The binder covers a small patch on the pyocin activator protein PrtN from Oxalobacteraceae: a methionine-rich helix near the N-terminus, the charged loop that follows it, and the edge of a later helix.

Target sequence: MKAQMFLVMKYERMTMTLAEVCDEISMETGTAHNKISAGTFPIPTRKEGRNRVADVRDVGEYLDRQRQAAKEAHETRH

Starting design, an 80-residue minibinder: SLDAEEEKAFMRKMGRKLRRAVRKFAAGIRKPENKRKLREILGVLEFMLDYLRENYPEAGREIAEELGFEELKAKFEALQ

Every structure and binding outcome here comes from computation rather than experiment.

At the start, the binder's first helix sets F10, K13 and M14 against target M9, while K17, R20 and K24 form salt bridges with target E12. On the second helix, V44 meets target R13 and M14, F47 spans target Q4, M5, V8, M14 and R57, and M48 and Y51 rest on target M5.

## Candidate 1

The G43→W, F47→I, M48→V variant is predicted to perform far worse than the starting design. Binder G43 only grazed target M14, whereas F47 and M48 covered target M5. Adding a large ring and two β-branched side chains may spoil that fit, but the complex cannot be modelled reliably.

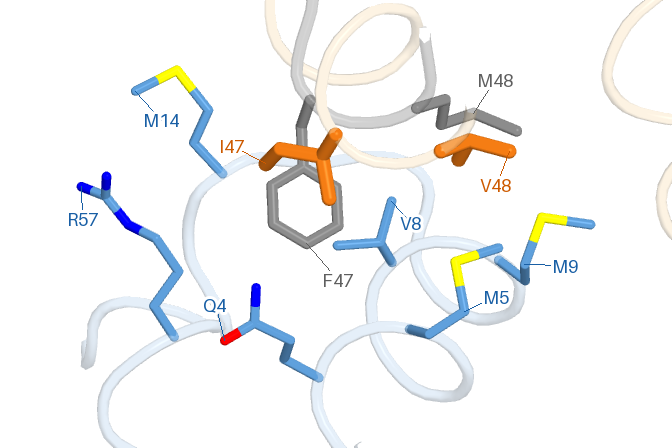
F47→I and M48→V, with old side chains gray, new ones orange, and target residues including M5, V8 and M14 blue. Here and below, any dashes link polar atoms that lie close in one sampled model; the text counts only contacts that most of the models share.

## Candidate 2

For R20→K, P32→G and V44→R, predicted affinity improves. Binder R44 keeps valine's contacts, adds target V8 and E12, and hydrogen-bonds to the E12 backbone. Binder K20 preserves the salt bridge to E12, and position 32 has no lasting target contact. Arginine's reach plausibly outweighs the loss of binder K24's salt bridge and of M48's contact with target M5, though its effect is not isolated. All three substitutions carry forward.

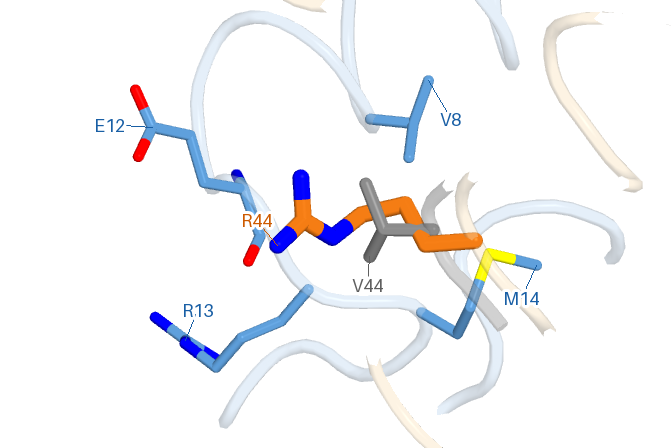
V44→R beside target V8, E12, R13 and M14.

## Candidate 3

The takeaway for M14→I with R44→A is that modelled binding deteriorates. Binder I14 holds target M9 but loses M5, and A44 touches only target E12, without the hydrogen bond. Binder K24 and M48 recover their original contacts, apparently too little to offset two shorter side chains.

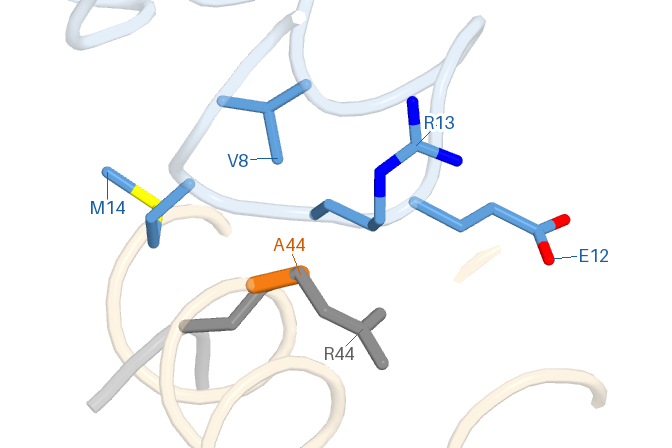
R44→A beside target V8, E12, R13 and M14.

## Candidate 4

The L2→V, M14→F, E46→R variant is expected to perform worse than the running best. Binder positions 2 and 46 make no stable target contact, and F14 meets target M5 and M9 as methionine did. Binder K13 comes off M9, but otherwise the contacts explain little.

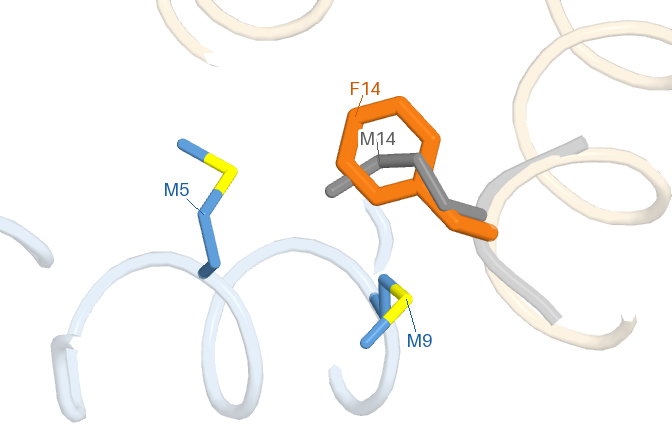
Binder M14→F against target M5 and M9.

## Candidate 5

With K17→L, F47→V and M48→I, computed affinity declines sharply. Binder V47 keeps phenylalanine's partners, and I48 trades target V8 for M5. Leucine at 17 touches target M9 and E12 but cannot supply lysine's hydrogen bond to the M9 backbone or its salt bridge, and binder R44 loses its hydrogen bond too. These polar losses may dominate, despite new bonds from binder K13 and E40 to the target backbone.

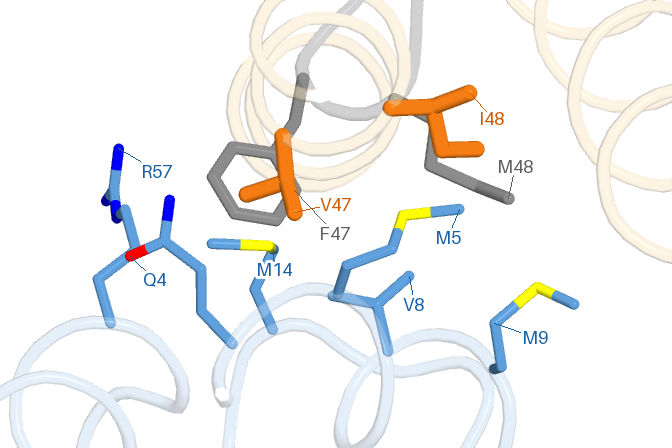
F47→V and M48→I near target M5, V8, M9 and M14.

## Candidate 6

For R44→H, F47→Y and M48→F, the upshot is that predicted binding deteriorates badly. All three original side chains met target V8, so three rings may crowd that spot. There is no dependable model of the complex to check this against.

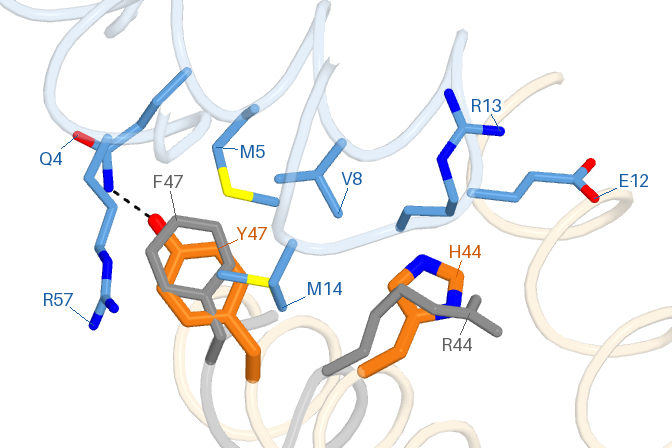
F47→Y and R44→H near target V8, E12, M14 and R57.

## Candidate 7

The R44→W, M48→F variant is modelled as far worse than the running best, and its position on the target is uncertain. Both substitutions replace flexible chains at target V8 with rigid rings, and tryptophan removes a positive charge near target E12. Either change could be responsible.

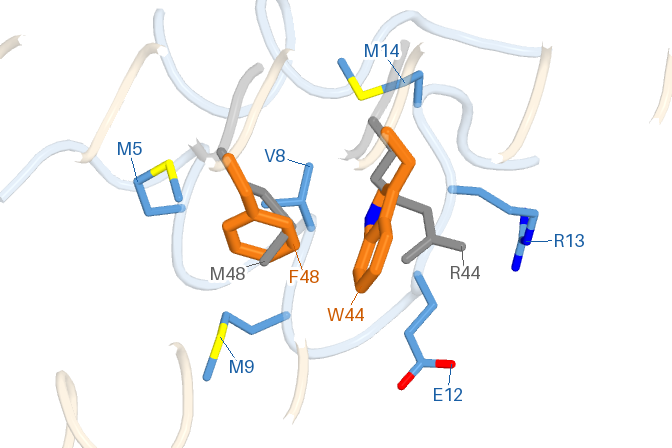
R44→W and M48→F near target M5, V8, E12 and M14.

## Candidate 8

For R44→Y with Y51→L, predicted affinity falls steeply, and no credible bound arrangement emerges. Tyrosine probably cannot reproduce arginine's bond to the target E12 backbone, while leucine offers less surface where binder Y51 covered target M5.

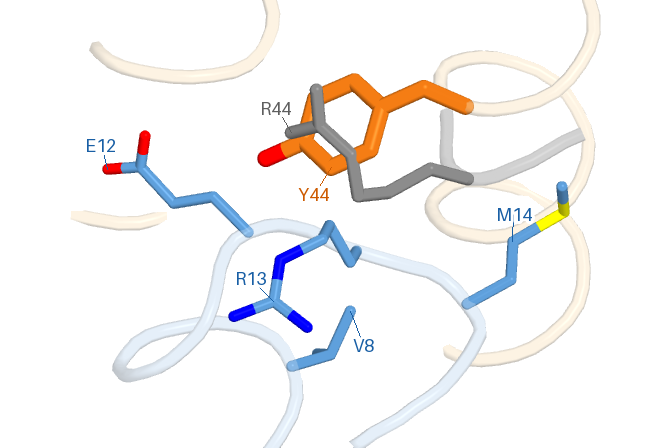
R44→Y beside target V8, E12, R13 and M14.

## Candidate 9

The takeaway for A21→F with G43→N is that computed binding improves. Neither position held a stable target contact in the running best. Now binder F21 lies against target E12, N43 brushes target M14, and F47 also reaches target V56. The gain plausibly comes from filling space at the rim while sparing the central side chains. Both substitutions are kept.

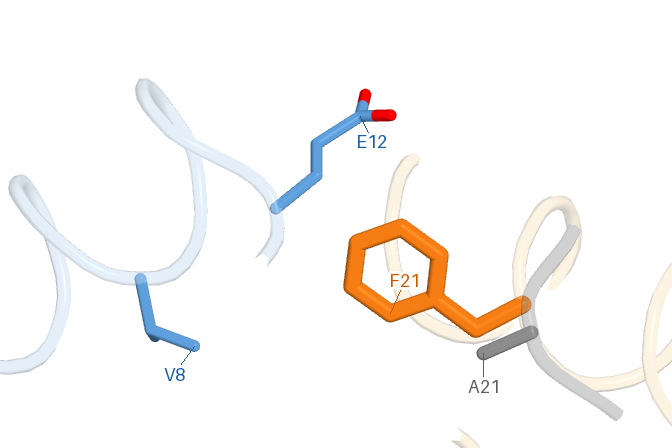
A21→F beside target V8 and E12.

## Candidate 10

The R44→V, F47→V variant is predicted to fare far worse than the new running best. Binder V44 picks up target R13 but loses E12 and the hydrogen bond, V47 loses target V56 and R57, and M48 leaves target V8. Binder E40 and N43 settle against target M14, but that seems a poor exchange for shortening two neighbouring side chains.

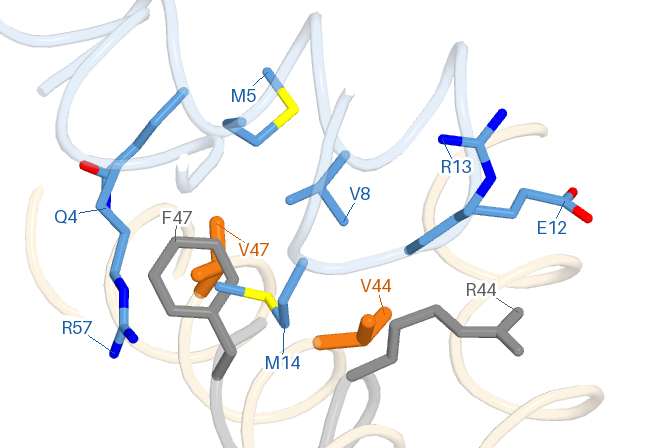
F47→V and R44→V near target V8, E12, M14 and R57.

## Candidate 11

With R44→F and F47→H, modelled affinity drops heavily, and the binder cannot be placed with confidence. Phenylalanine has no side-chain donor for the target E12 backbone, and histidine brings polarity to a site lined by target M5, V8 and M14. Both are plausible costs.

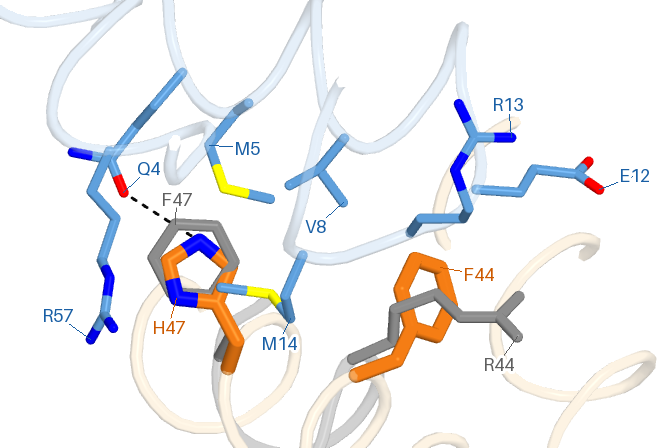
F47→H and R44→F near target M5, V8, E12 and M14.

## Candidate 12

For K20→R, R44→V and F47→V, the verdict is much weaker predicted binding. Binder R20 retains the salt bridge to target E12, so suspicion falls on the paired valines. V44 reaches only target R13 and M14, and V47 only target V8 and M14. Closer contact between binder N43 and target M14 apparently cannot compensate.

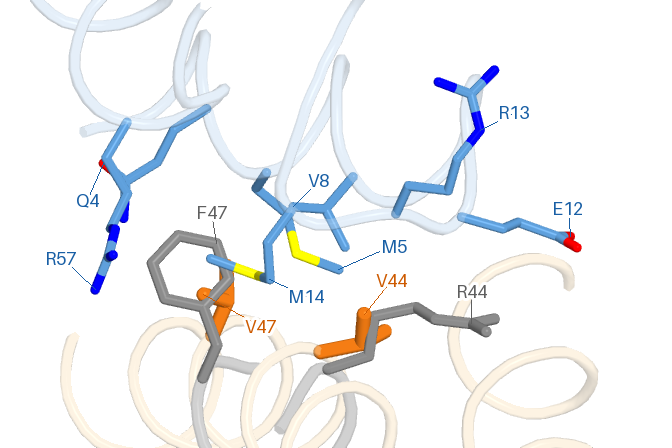
F47→V and R44→V near target V8, E12, R13 and M14.

## Candidate 13

The F47→W, Y56→E variant is computed to perform far worse than the running best. Binder W47 keeps all of phenylalanine's partners except target V56, and binder position 56, in a loop, has no lasting target contact. The indole may fit awkwardly, or the loop change may disturb the binder, but the contacts do not explain so large a fall.

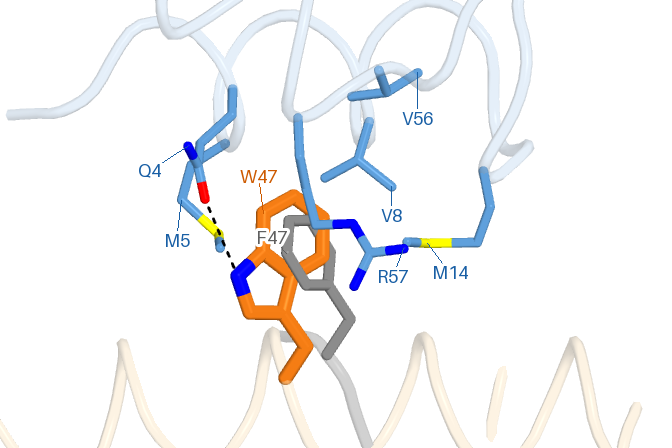
F47→W among target Q4, M5, V8, M14, V56 and R57.

## Candidate 14

For K20→E with Y51→Q, expected affinity declines greatly, leaving no trustworthy model of the complex. Glutamate at 20 would likely repel its former partner, target E12, while glutamine at 51 removes an aromatic face from target K2 and M5.

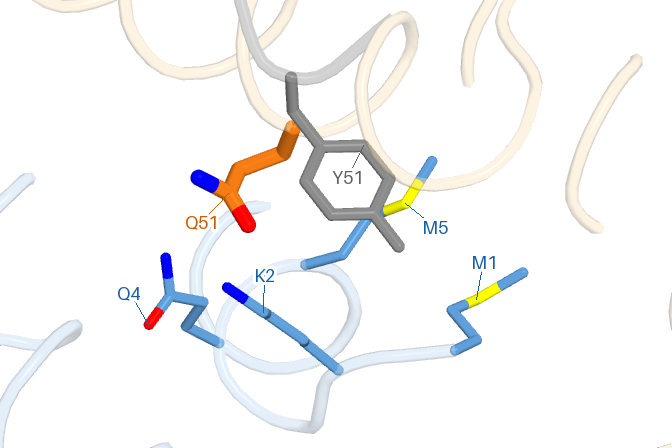
Y51→Q beside target M1, K2, Q4 and M5.

## Candidate 15

The takeaway for F21→G, R44→K and F47→Y is that modelled binding deteriorates severely. Glycine removes the ring lying on target E12 and may loosen the first helix. Lysine keeps the charge but lacks arginine's broad hydrogen-bonding head, and tyrosine adds a hydroxyl to a largely nonpolar site. With the bound geometry unresolved, these remain conjectures.

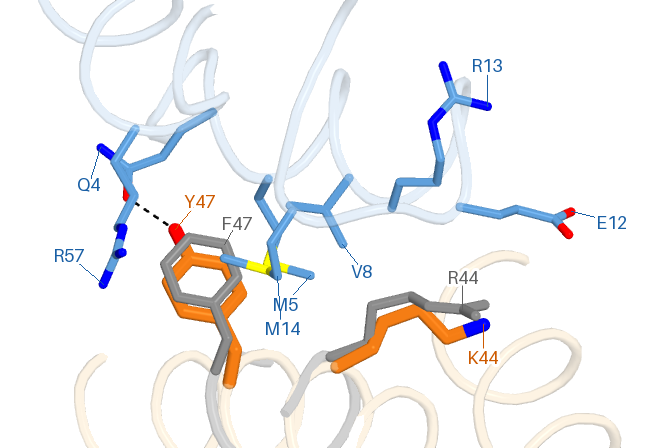
F47→Y and R44→K near target M5, V8, E12 and M14.

## Candidate 16

The F10→L, F47→V variant is predicted to outperform the running best. Binder L10 keeps target F6 but releases M5 and M9, and V47 gives up only target V56. Meanwhile binder M48 gains target M9, and E40 and N43 close on target M14. The smaller side chains may let the helices seat differently. Unlike the earlier candidates with V47, this one retains binder K17, R44 and M48, so valine's value appears to depend on its neighbours. Both substitutions are kept.

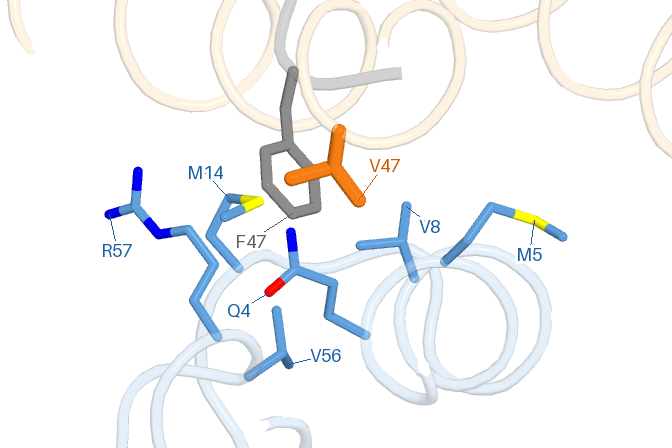
F47→V among target Q4, M5, V8, M14, V56 and R57.

## What the target wants

Candidate 16 is the best design overall, with predicted binding far better than at the start. It carries F10→L, R20→K, A21→F, P32→G, G43→N, V44→R and F47→V.

Final sequence: SLDAEEEKALMRKMGRKLRKFVRKFAAGIRKGENKRKLREILNRLEVMLDYLRENYPEAGREIAEELGFEELKAKFEALQ

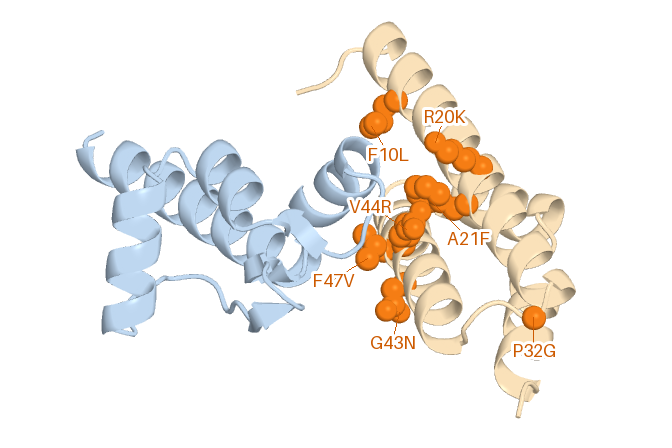
The final complex, with the target pale blue, the binder pale orange, and side chains that differ from the start as orange spheres.

The predictions favor a binder that surrounds target E12, with positive side chains at 17 and 20 for salt bridges, phenylalanine at 21 alongside, and arginine at 44 bonding to the backbone. Nearby, binder E40 and N43 engage target M14, with E40 hydrogen-bonding to its backbone.

Over the target's N-terminal helix, they favor a close hydrophobic fit: flexible methionines at binder positions 14 and 48, tyrosine at 51, and valine at 47 paired with leucine at 10.

They disfavor replacing binder R44, even with lysine, removing the positive charge at 17 or 20, putting larger or more polar rings at 47, and replacing binder M14, M48 or Y51. Every candidate combines substitutions, so these preferences are inferred from the overall pattern.